Our target was a bacterial 4a-hydroxytetrahydrobiopterin dehydratase. The site ran from the loop and strands near its amino terminus across to a second loop and the helix that follows.

Here is the target sequence: MNWEEKDNKLVKDFKFKDFSEAFAFLTRVAILAEKHNHHPEIYNVYNKISLSLTTHDSGSKVTDKDINLAKAIDGLS

And here is the starting binder, a nanobody: QVQLVESGGGLVQAEGSLRLSCLVSGDVSNILFIGWYRQAPGKQREFVARIFSKGSLDYADSVRGRFTISKDNSKKTLYLQMGSLQPEDTAVYYCRLFSKSSYWGQGTQVTVSS

In silico complex, binder last:
């Protein structure tokens, strides 16, 4: 696991074999984000991805929306 | 296996106080938070309070200032000190530990009479 709470966000880093595997993971994350109507910050360089989750309309803090999406994303791995 | 067992619920008059306990048994790595949720009859389970593993505390607006969450790592116990209780606080209270997945206790009933 390795989601952690940092500065009112849930953050996790991921590493893949190459860019195509990382981007495939991101497309699955995008589908989950739309299903949950809750969207992460996404940073990607080559095979590395950082995801950050927070709820802006609650004063930019971690809520159950973030926790539920994080759980769903962990299900992809 | 991780198990969570809540205790301390009961019947209390409005403006009264209760302290809930949640005993955590077993080991789990990479805990993100431990906290309390509650569910009143006919309603969805709602967040009450949590402690993130780095120590930050979070409370639902409806309980801020009245409830205090704390933990005792030596006893592996999470607490919820509930003060100024009102009838709308009547619910089953659940302990939740989140890591890769959620672990839930069986719940303890809190009933606040007017």

Residues are numbered sequentially along each chain, with no antibody scheme. Every structure and outcome you will hear about was computed, and none was measured.

In the starting model, the binder's Leu32, Phe33, Phe52 and Phe98 supplied nonpolar packing. Its Arg50, Lys54 and Asp58 formed salt bridges with the target's Asp64, Glu4 and Lys61, respectively, while its Tyr37 and Ser56 added hydrogen bonds. Each mutant was built on the best design so far, which I'll call the incumbent.

We began with Arg50 to Tyr in CDR2 and Arg96 to Lys in CDR3, and predicted binding was far weaker than the incumbent's. Arg50 had paired with the target's Asp64, whereas Arg96 only grazed Asp64, Ile67 and Asn68. The mutant could not be placed reliably. I would suspect the lost charge at position 50, but the two mutations came together.

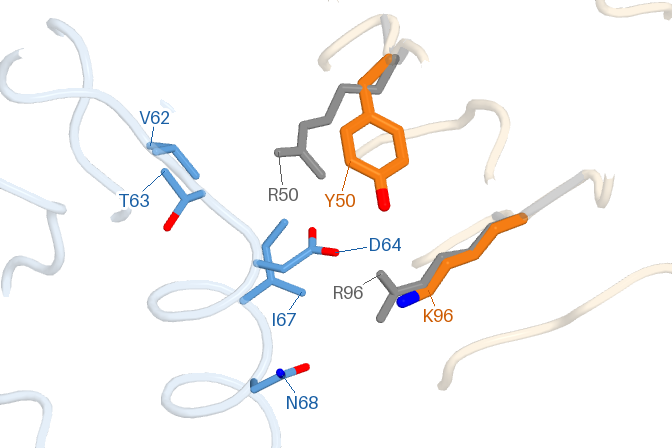
Arg50 to Tyr and Arg96 to Lys, laid onto the earlier pose near the target's Asp64, Ile67 and Asn68, with old side chains gray, new ones orange and target residues blue. Each close-up shows one of several predicted models, with close polar atoms joined by dashes; a bond that most other predictions lack is treated as absent in the text.

Arg50 to Trp, on its own, was predicted to make the binder far less potent. No dependable pose emerged. Tryptophan is bulky and neutral, so it presumably could not replace arginine as a partner for the target's Asp64.

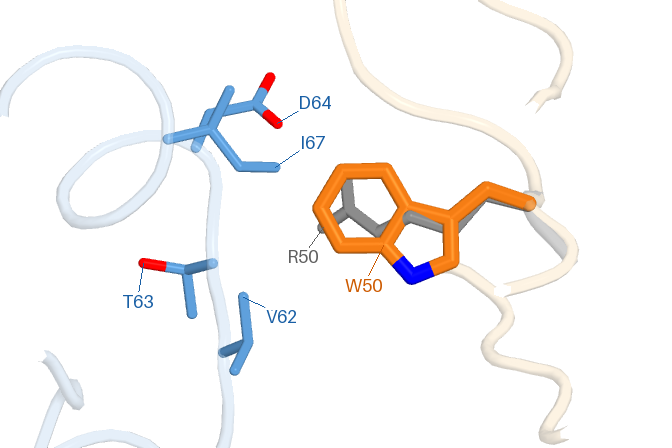
Arg50 to Trp, laid onto the earlier pose near the target's Asp64 and Ile67.

Next came Leu32 to Pro in CDR1, a large computed regression. Leucine had rested against the target's Glu4 and Leu10, and with proline the placement became uncertain. Proline has less reach and constrains the backbone, and either could have mattered.

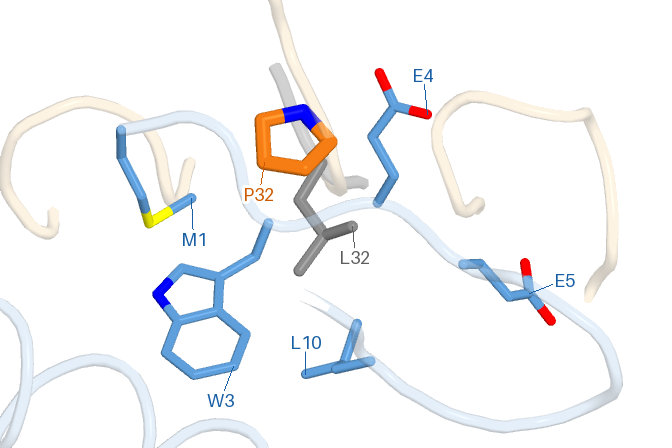
Leu32 to Pro, with the target's Trp3, Glu4 and Leu10.

Predicted affinity after Phe52 to Tyr, in CDR2, was sharply reduced. The phenyl ring had lain against the target's Glu5 and Val62. A single added hydroxyl left no trustworthy pose, which suggested little tolerance for extra length or polarity there.

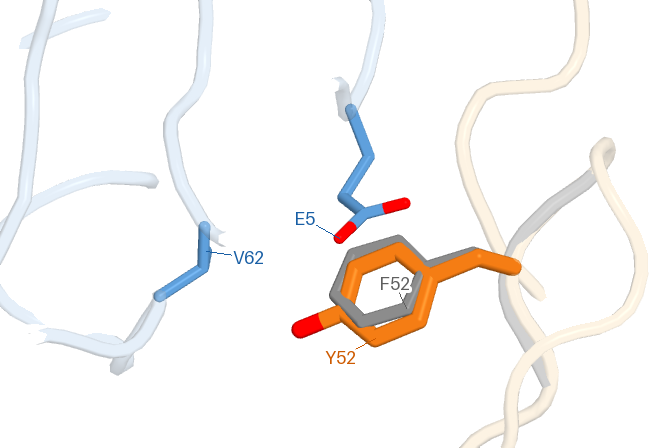
Phe52 to Tyr, laid onto the earlier pose beside the target's Glu5 and Val62.

After Ser102 to Glu in CDR3, the model showed a gain in affinity. Serine had scarcely reached the target's Lys71, but the longer, negatively charged glutamate formed a salt bridge with it, the likely source of the gain. The binder's Leu32 also picked up packing against the target's Trp3. This mutant became the incumbent.

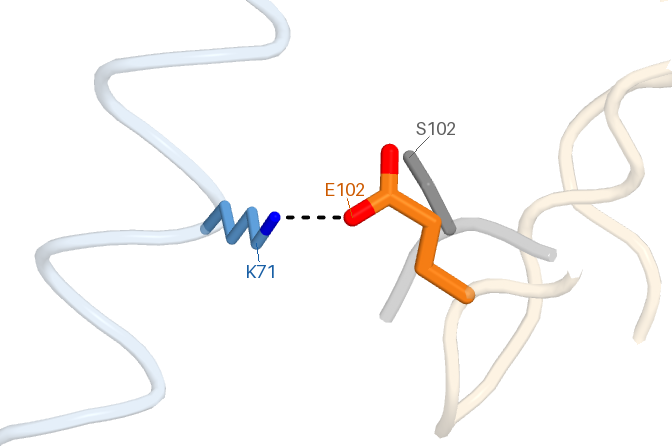
Ser102 to Glu, with the target's Lys71.

With Asn30 to Phe in CDR1 and Arg50 to Trp together, the modelled interaction was much weaker. Asn30 had touched the target's Asn2, and Arg50 had engaged Asp64 and Ile67. No convincing complex came out. Since Trp50 had been so costly alone, we learned little about Phe30.

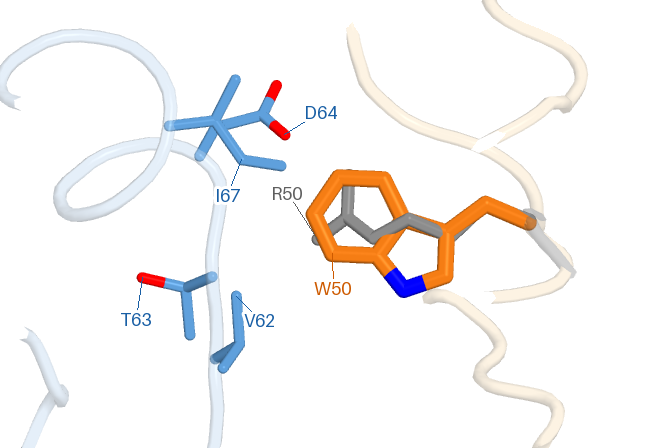
Arg50 to Trp, laid onto the earlier pose beside the target's Val62, Thr63, Asp64 and Ile67.

Asn30 to Tyr was expected to make the binder more potent than the incumbent. Tyrosine kept the packing on the target's Asn2 and added a hydrogen bond to the backbone of Trp3. A longer side chain that can both pack and hydrogen bond seemed to suit this loop, and Tyr30 was carried forward.

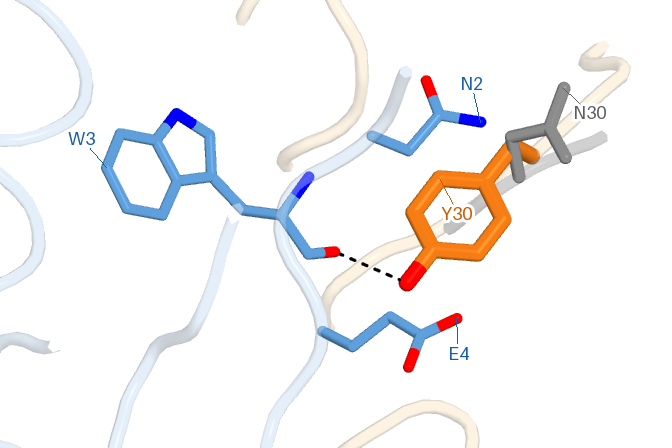
Asn30 to Tyr, with the target's Asn2, Trp3 and Glu4.

Phe33 to Asn, also in CDR1, came out as a major setback in the prediction. The ring had covered Ile67 on the target's helix, and the mutant found no reliable position. A small polar amide was probably a poor partner for that hydrocarbon side chain.

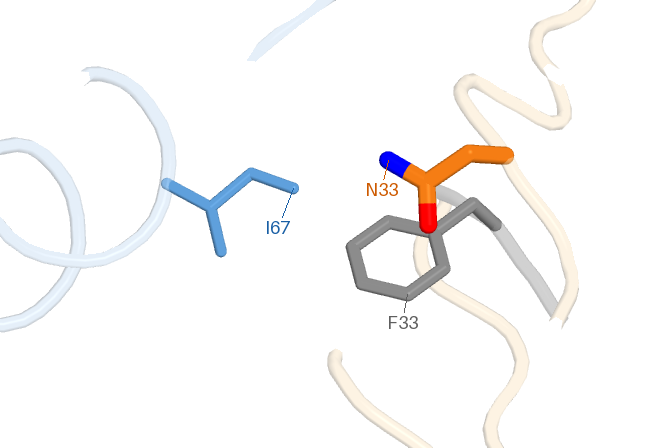
Phe33 to Asn, with the target's Ile67.

Computed affinity after Arg50 to His fell steeply. Histidine lay against the target's Thr63, and the bridge to Asp64 was gone. The binder's Leu32, Phe47 and Phe52 gained contacts with the target's Ile67, Asp64 and Leu10, respectively, while its Tyr30 lost Asn2 and its Ser56 lost the hydrogen bond to Glu5. The rearranged packing apparently could not make up for a short, mostly neutral residue at position 50.

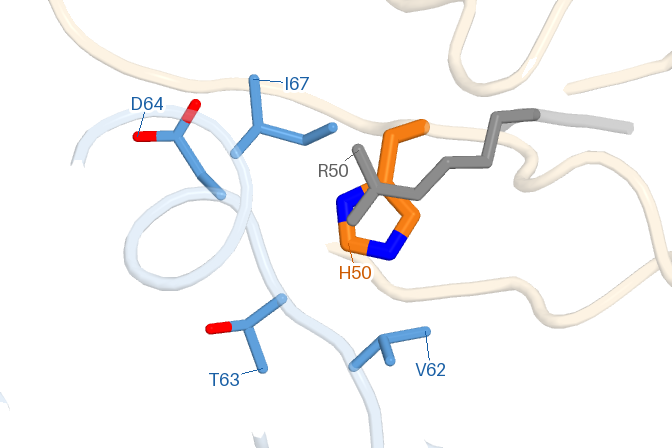
Arg50 to His, with the target's Thr63 and Asp64.

Leu32 to Gly brought a heavy predicted loss of affinity. In the incumbent, leucine touched the target's Trp3, Glu4 and Leu10, and without a side chain there the pose was unresolved. Taken with proline, this suggested that the position needed leucine's nonpolar reach, although both replacements also alter backbone flexibility.

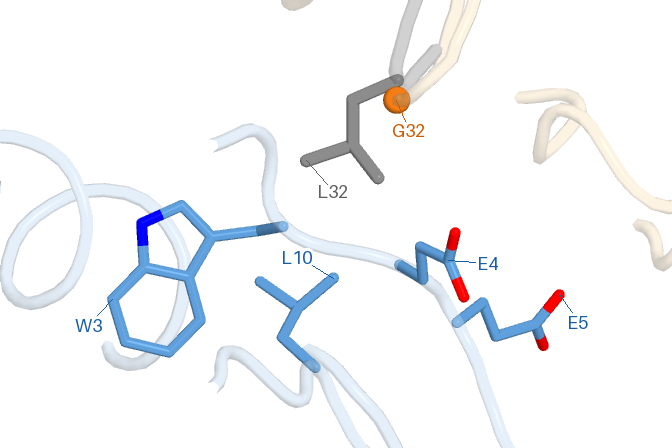
Leu32 to Gly, with the target's Trp3, Glu4 and Leu10.

In the mutant combining Phe52 to His and Ser56 to Lys, both in CDR2, binding was predicted to be far weaker. Histidine still packed on the target's Glu5 and Val62, and even hydrogen bonded to Glu5. Lysine, however, gave up serine's bond to Glu5 and only brushed the target's Asn8 and Lys61. The binder's Tyr30 also lost its hold on Asn2 and Trp3. We could not divide the cost between the two mutations.

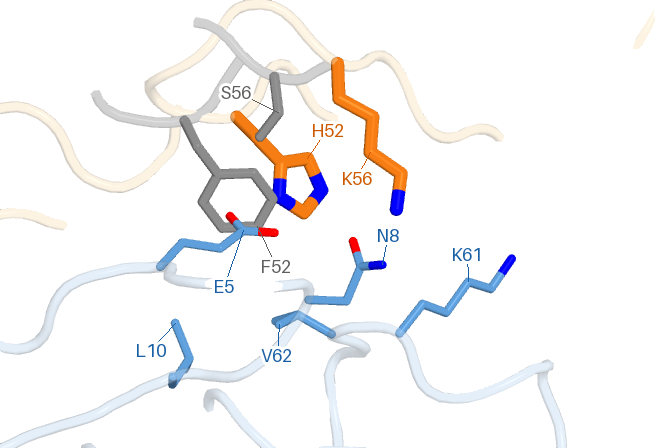
Phe52 to His and Ser56 to Lys, with the target's Glu5, Asn8, Lys61 and Val62.

Phe52 to Ile with Glu102 to Val was expected to leave the binder much less potent. One mutation removed the ring against the target's Glu5 and Val62, and the other removed the acid paired with its Lys71. No credible pose remained, and either loss might have been responsible.

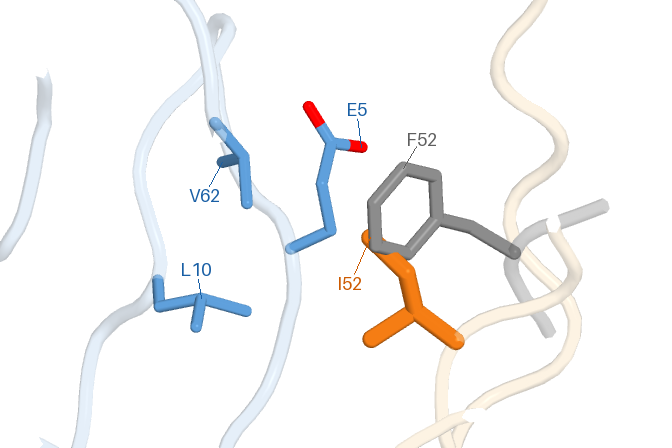
Phe52 to Ile, with the target's Glu5, Leu10 and Val62.

Then we had Ser56 to Pro with Phe98 to Val in CDR3, a large computed step back. Proline, lacking a hydroxyl, kept only a glancing contact with the target's Glu5. Valine touched the target's Met1, where phenylalanine had covered Ile67 and Lys71. The binder's Ser99 and Lys100 made backbone hydrogen bonds with Met1, and its Arg96 bridged to Asp64, but its Leu32 and Glu102 lost packing on Trp3 and Lys71. CDR3 seemed to have shifted, and its new contacts did not compensate.

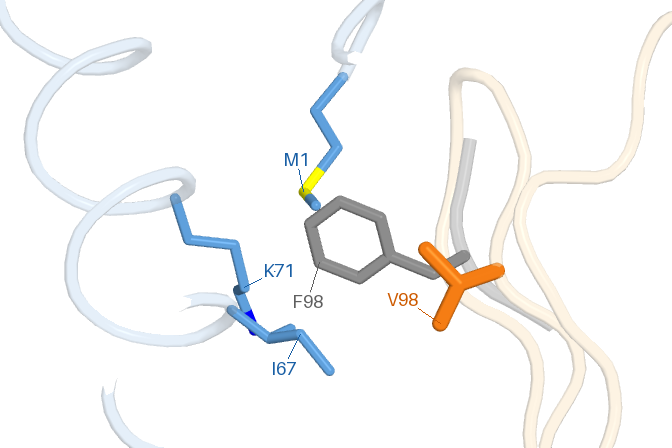
Phe98 to Val, with the target's Met1, Ile67 and Lys71.

Modelled affinity after Phe52 to His alone was greatly reduced. This time there was no reliable pose, so the histidine was costly even without Lys56. Like the tyrosine result, this suggested that the patch formed by the target's Glu5 and Val62 preferred a wholly nonpolar ring.

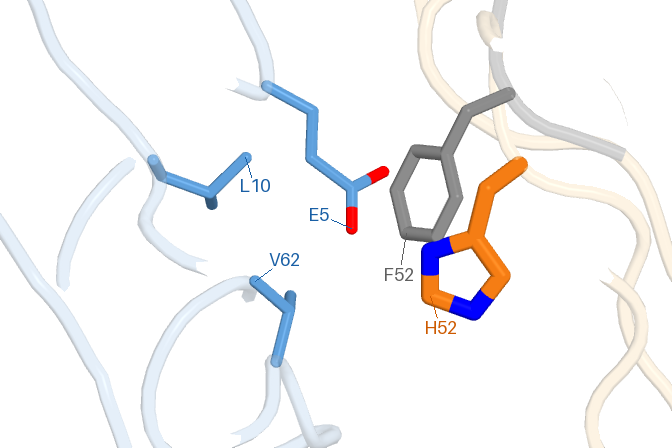
Phe52 to His, with the target's Glu5, Leu10 and Val62.

After Asp58 to Asn in CDR2 and Phe98 to Glu, the binder showed a predicted gain over the incumbent. Asn58 gave up the salt bridge to the target's Lys61 and just skimmed Val62. Glu98 exchanged packing on the target's Ile67 and Lys71 for a salt bridge with Lys71, although the binder's positive Arg96 now lay close to that lysine too. A second acid there was a plausible benefit, but neither mutation was tested alone. Both were kept.

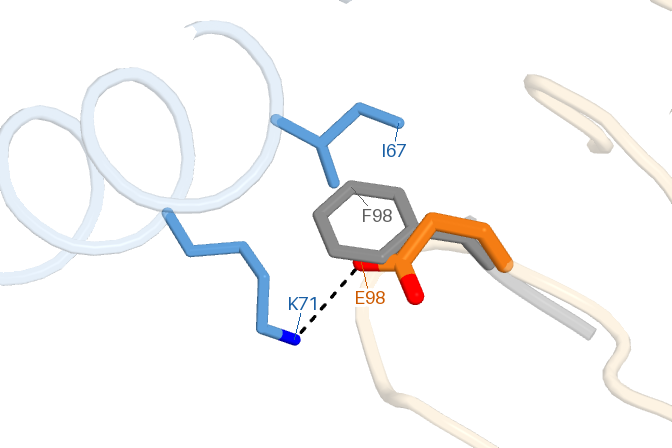
Phe98 to Glu, with the target's Ile67 and Lys71.

In the Lys54 to Ser mutant, modelled binding was stronger than the incumbent's. This CDR2 position traded a salt bridge with the target's Glu4 for a hydrogen bond to Glu5. The contacts alone do not explain why that helped, though an exposed bridge from a flexible lysine can be worth little. Ser54 joined the incumbent.

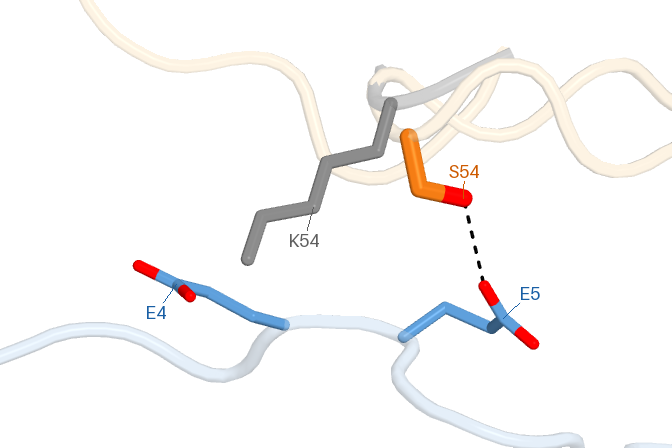
Lys54 to Ser, with the target's Glu4 and Glu5.

Tyr30 to Asn, a reversion, was predicted to make the binder less potent. Asparagine still touched the target's Asn2, but the hydrogen bond to the Trp3 backbone disappeared. That supported our earlier reading of the tyrosine, which stayed.

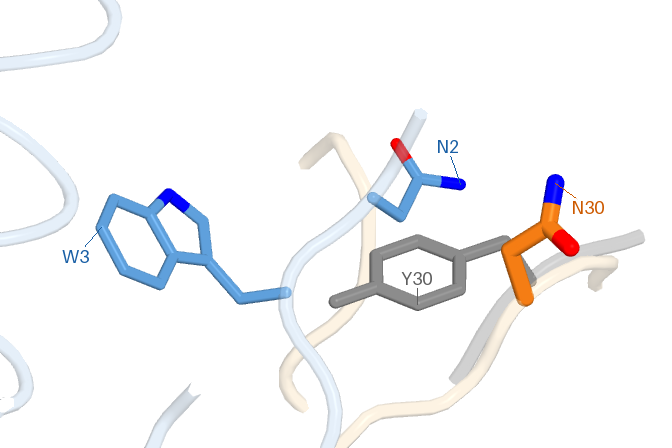
Tyr30 to Asn, with the target's Asn2 and Trp3.

Arg50 to Phe was a severe computed regression. The ring packed on the target's Ile67 and left Asp64, which the binder's Arg96 bridged instead. The binder's Asn58 also gained packing on Lys61 and a hydrogen bond to the Val62 backbone. Even with a substitute bridge, the interface appeared to need the arginine at position 50 itself.

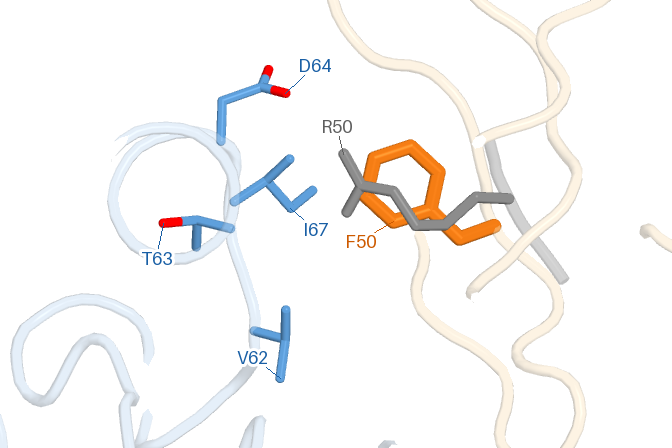
Arg50 to Phe, with the target's Asp64 and Ile67.

The best design overall therefore carried Asn30 to Tyr, Lys54 to Ser, Asp58 to Asn, Phe98 to Glu and Ser102 to Glu. It was predicted to bind far better than the starting nanobody, with a confidently modelled interface.

Here is its sequence: QVQLVESGGGLVQAEGSLRLSCLVSGDVSYILFIGWYRQAPGKQREFVARIFSSGSLNYADSVRGRFTISKDNSKKTLYLQMGSLQPEDTAVYYCRLESKSEYWGQGTQVTVSS

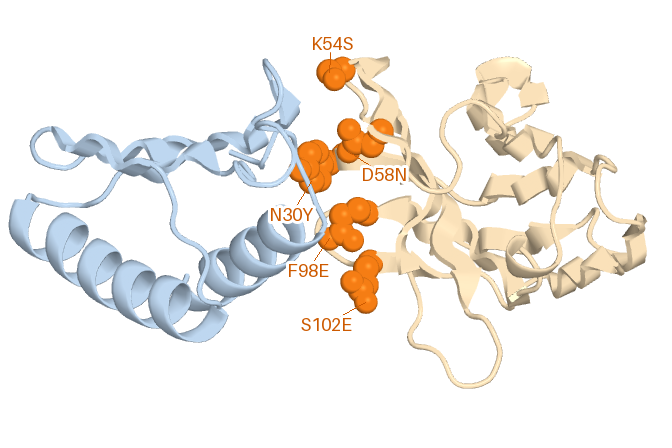
The final complex, with the target pale blue, the binder pale orange and the side chains that differ from the start as orange spheres.

So what did this target want? The predictions favored arginine at binder position 50, facing the target's Asp64, which the binder's framework Tyr37 also hydrogen bonded. They favored nonpolar side chains alongside it: Leu32 against the target's Glu4 and Leu10, Phe33 against Ile67, and Phe52 against Glu5 and Val62.

Around that core, they favored Tyr30 reaching the target's Trp3 backbone, small hydroxyls at 54 and 56 for its Glu5, and glutamates at 102 and 98 for its Lys71. The evidence for 56 and 98 came only from paired mutations, as did that for Asn58.

They argued against aromatic replacements at 50, proline or glycine at 32, a small polar residue at 33, and polar rings at 52. Salt bridges had to be judged individually: the predictions let those to the target's Glu4 and Lys61 go, but every mutant that gave up Arg50 and its bridge to Asp64 fared far worse.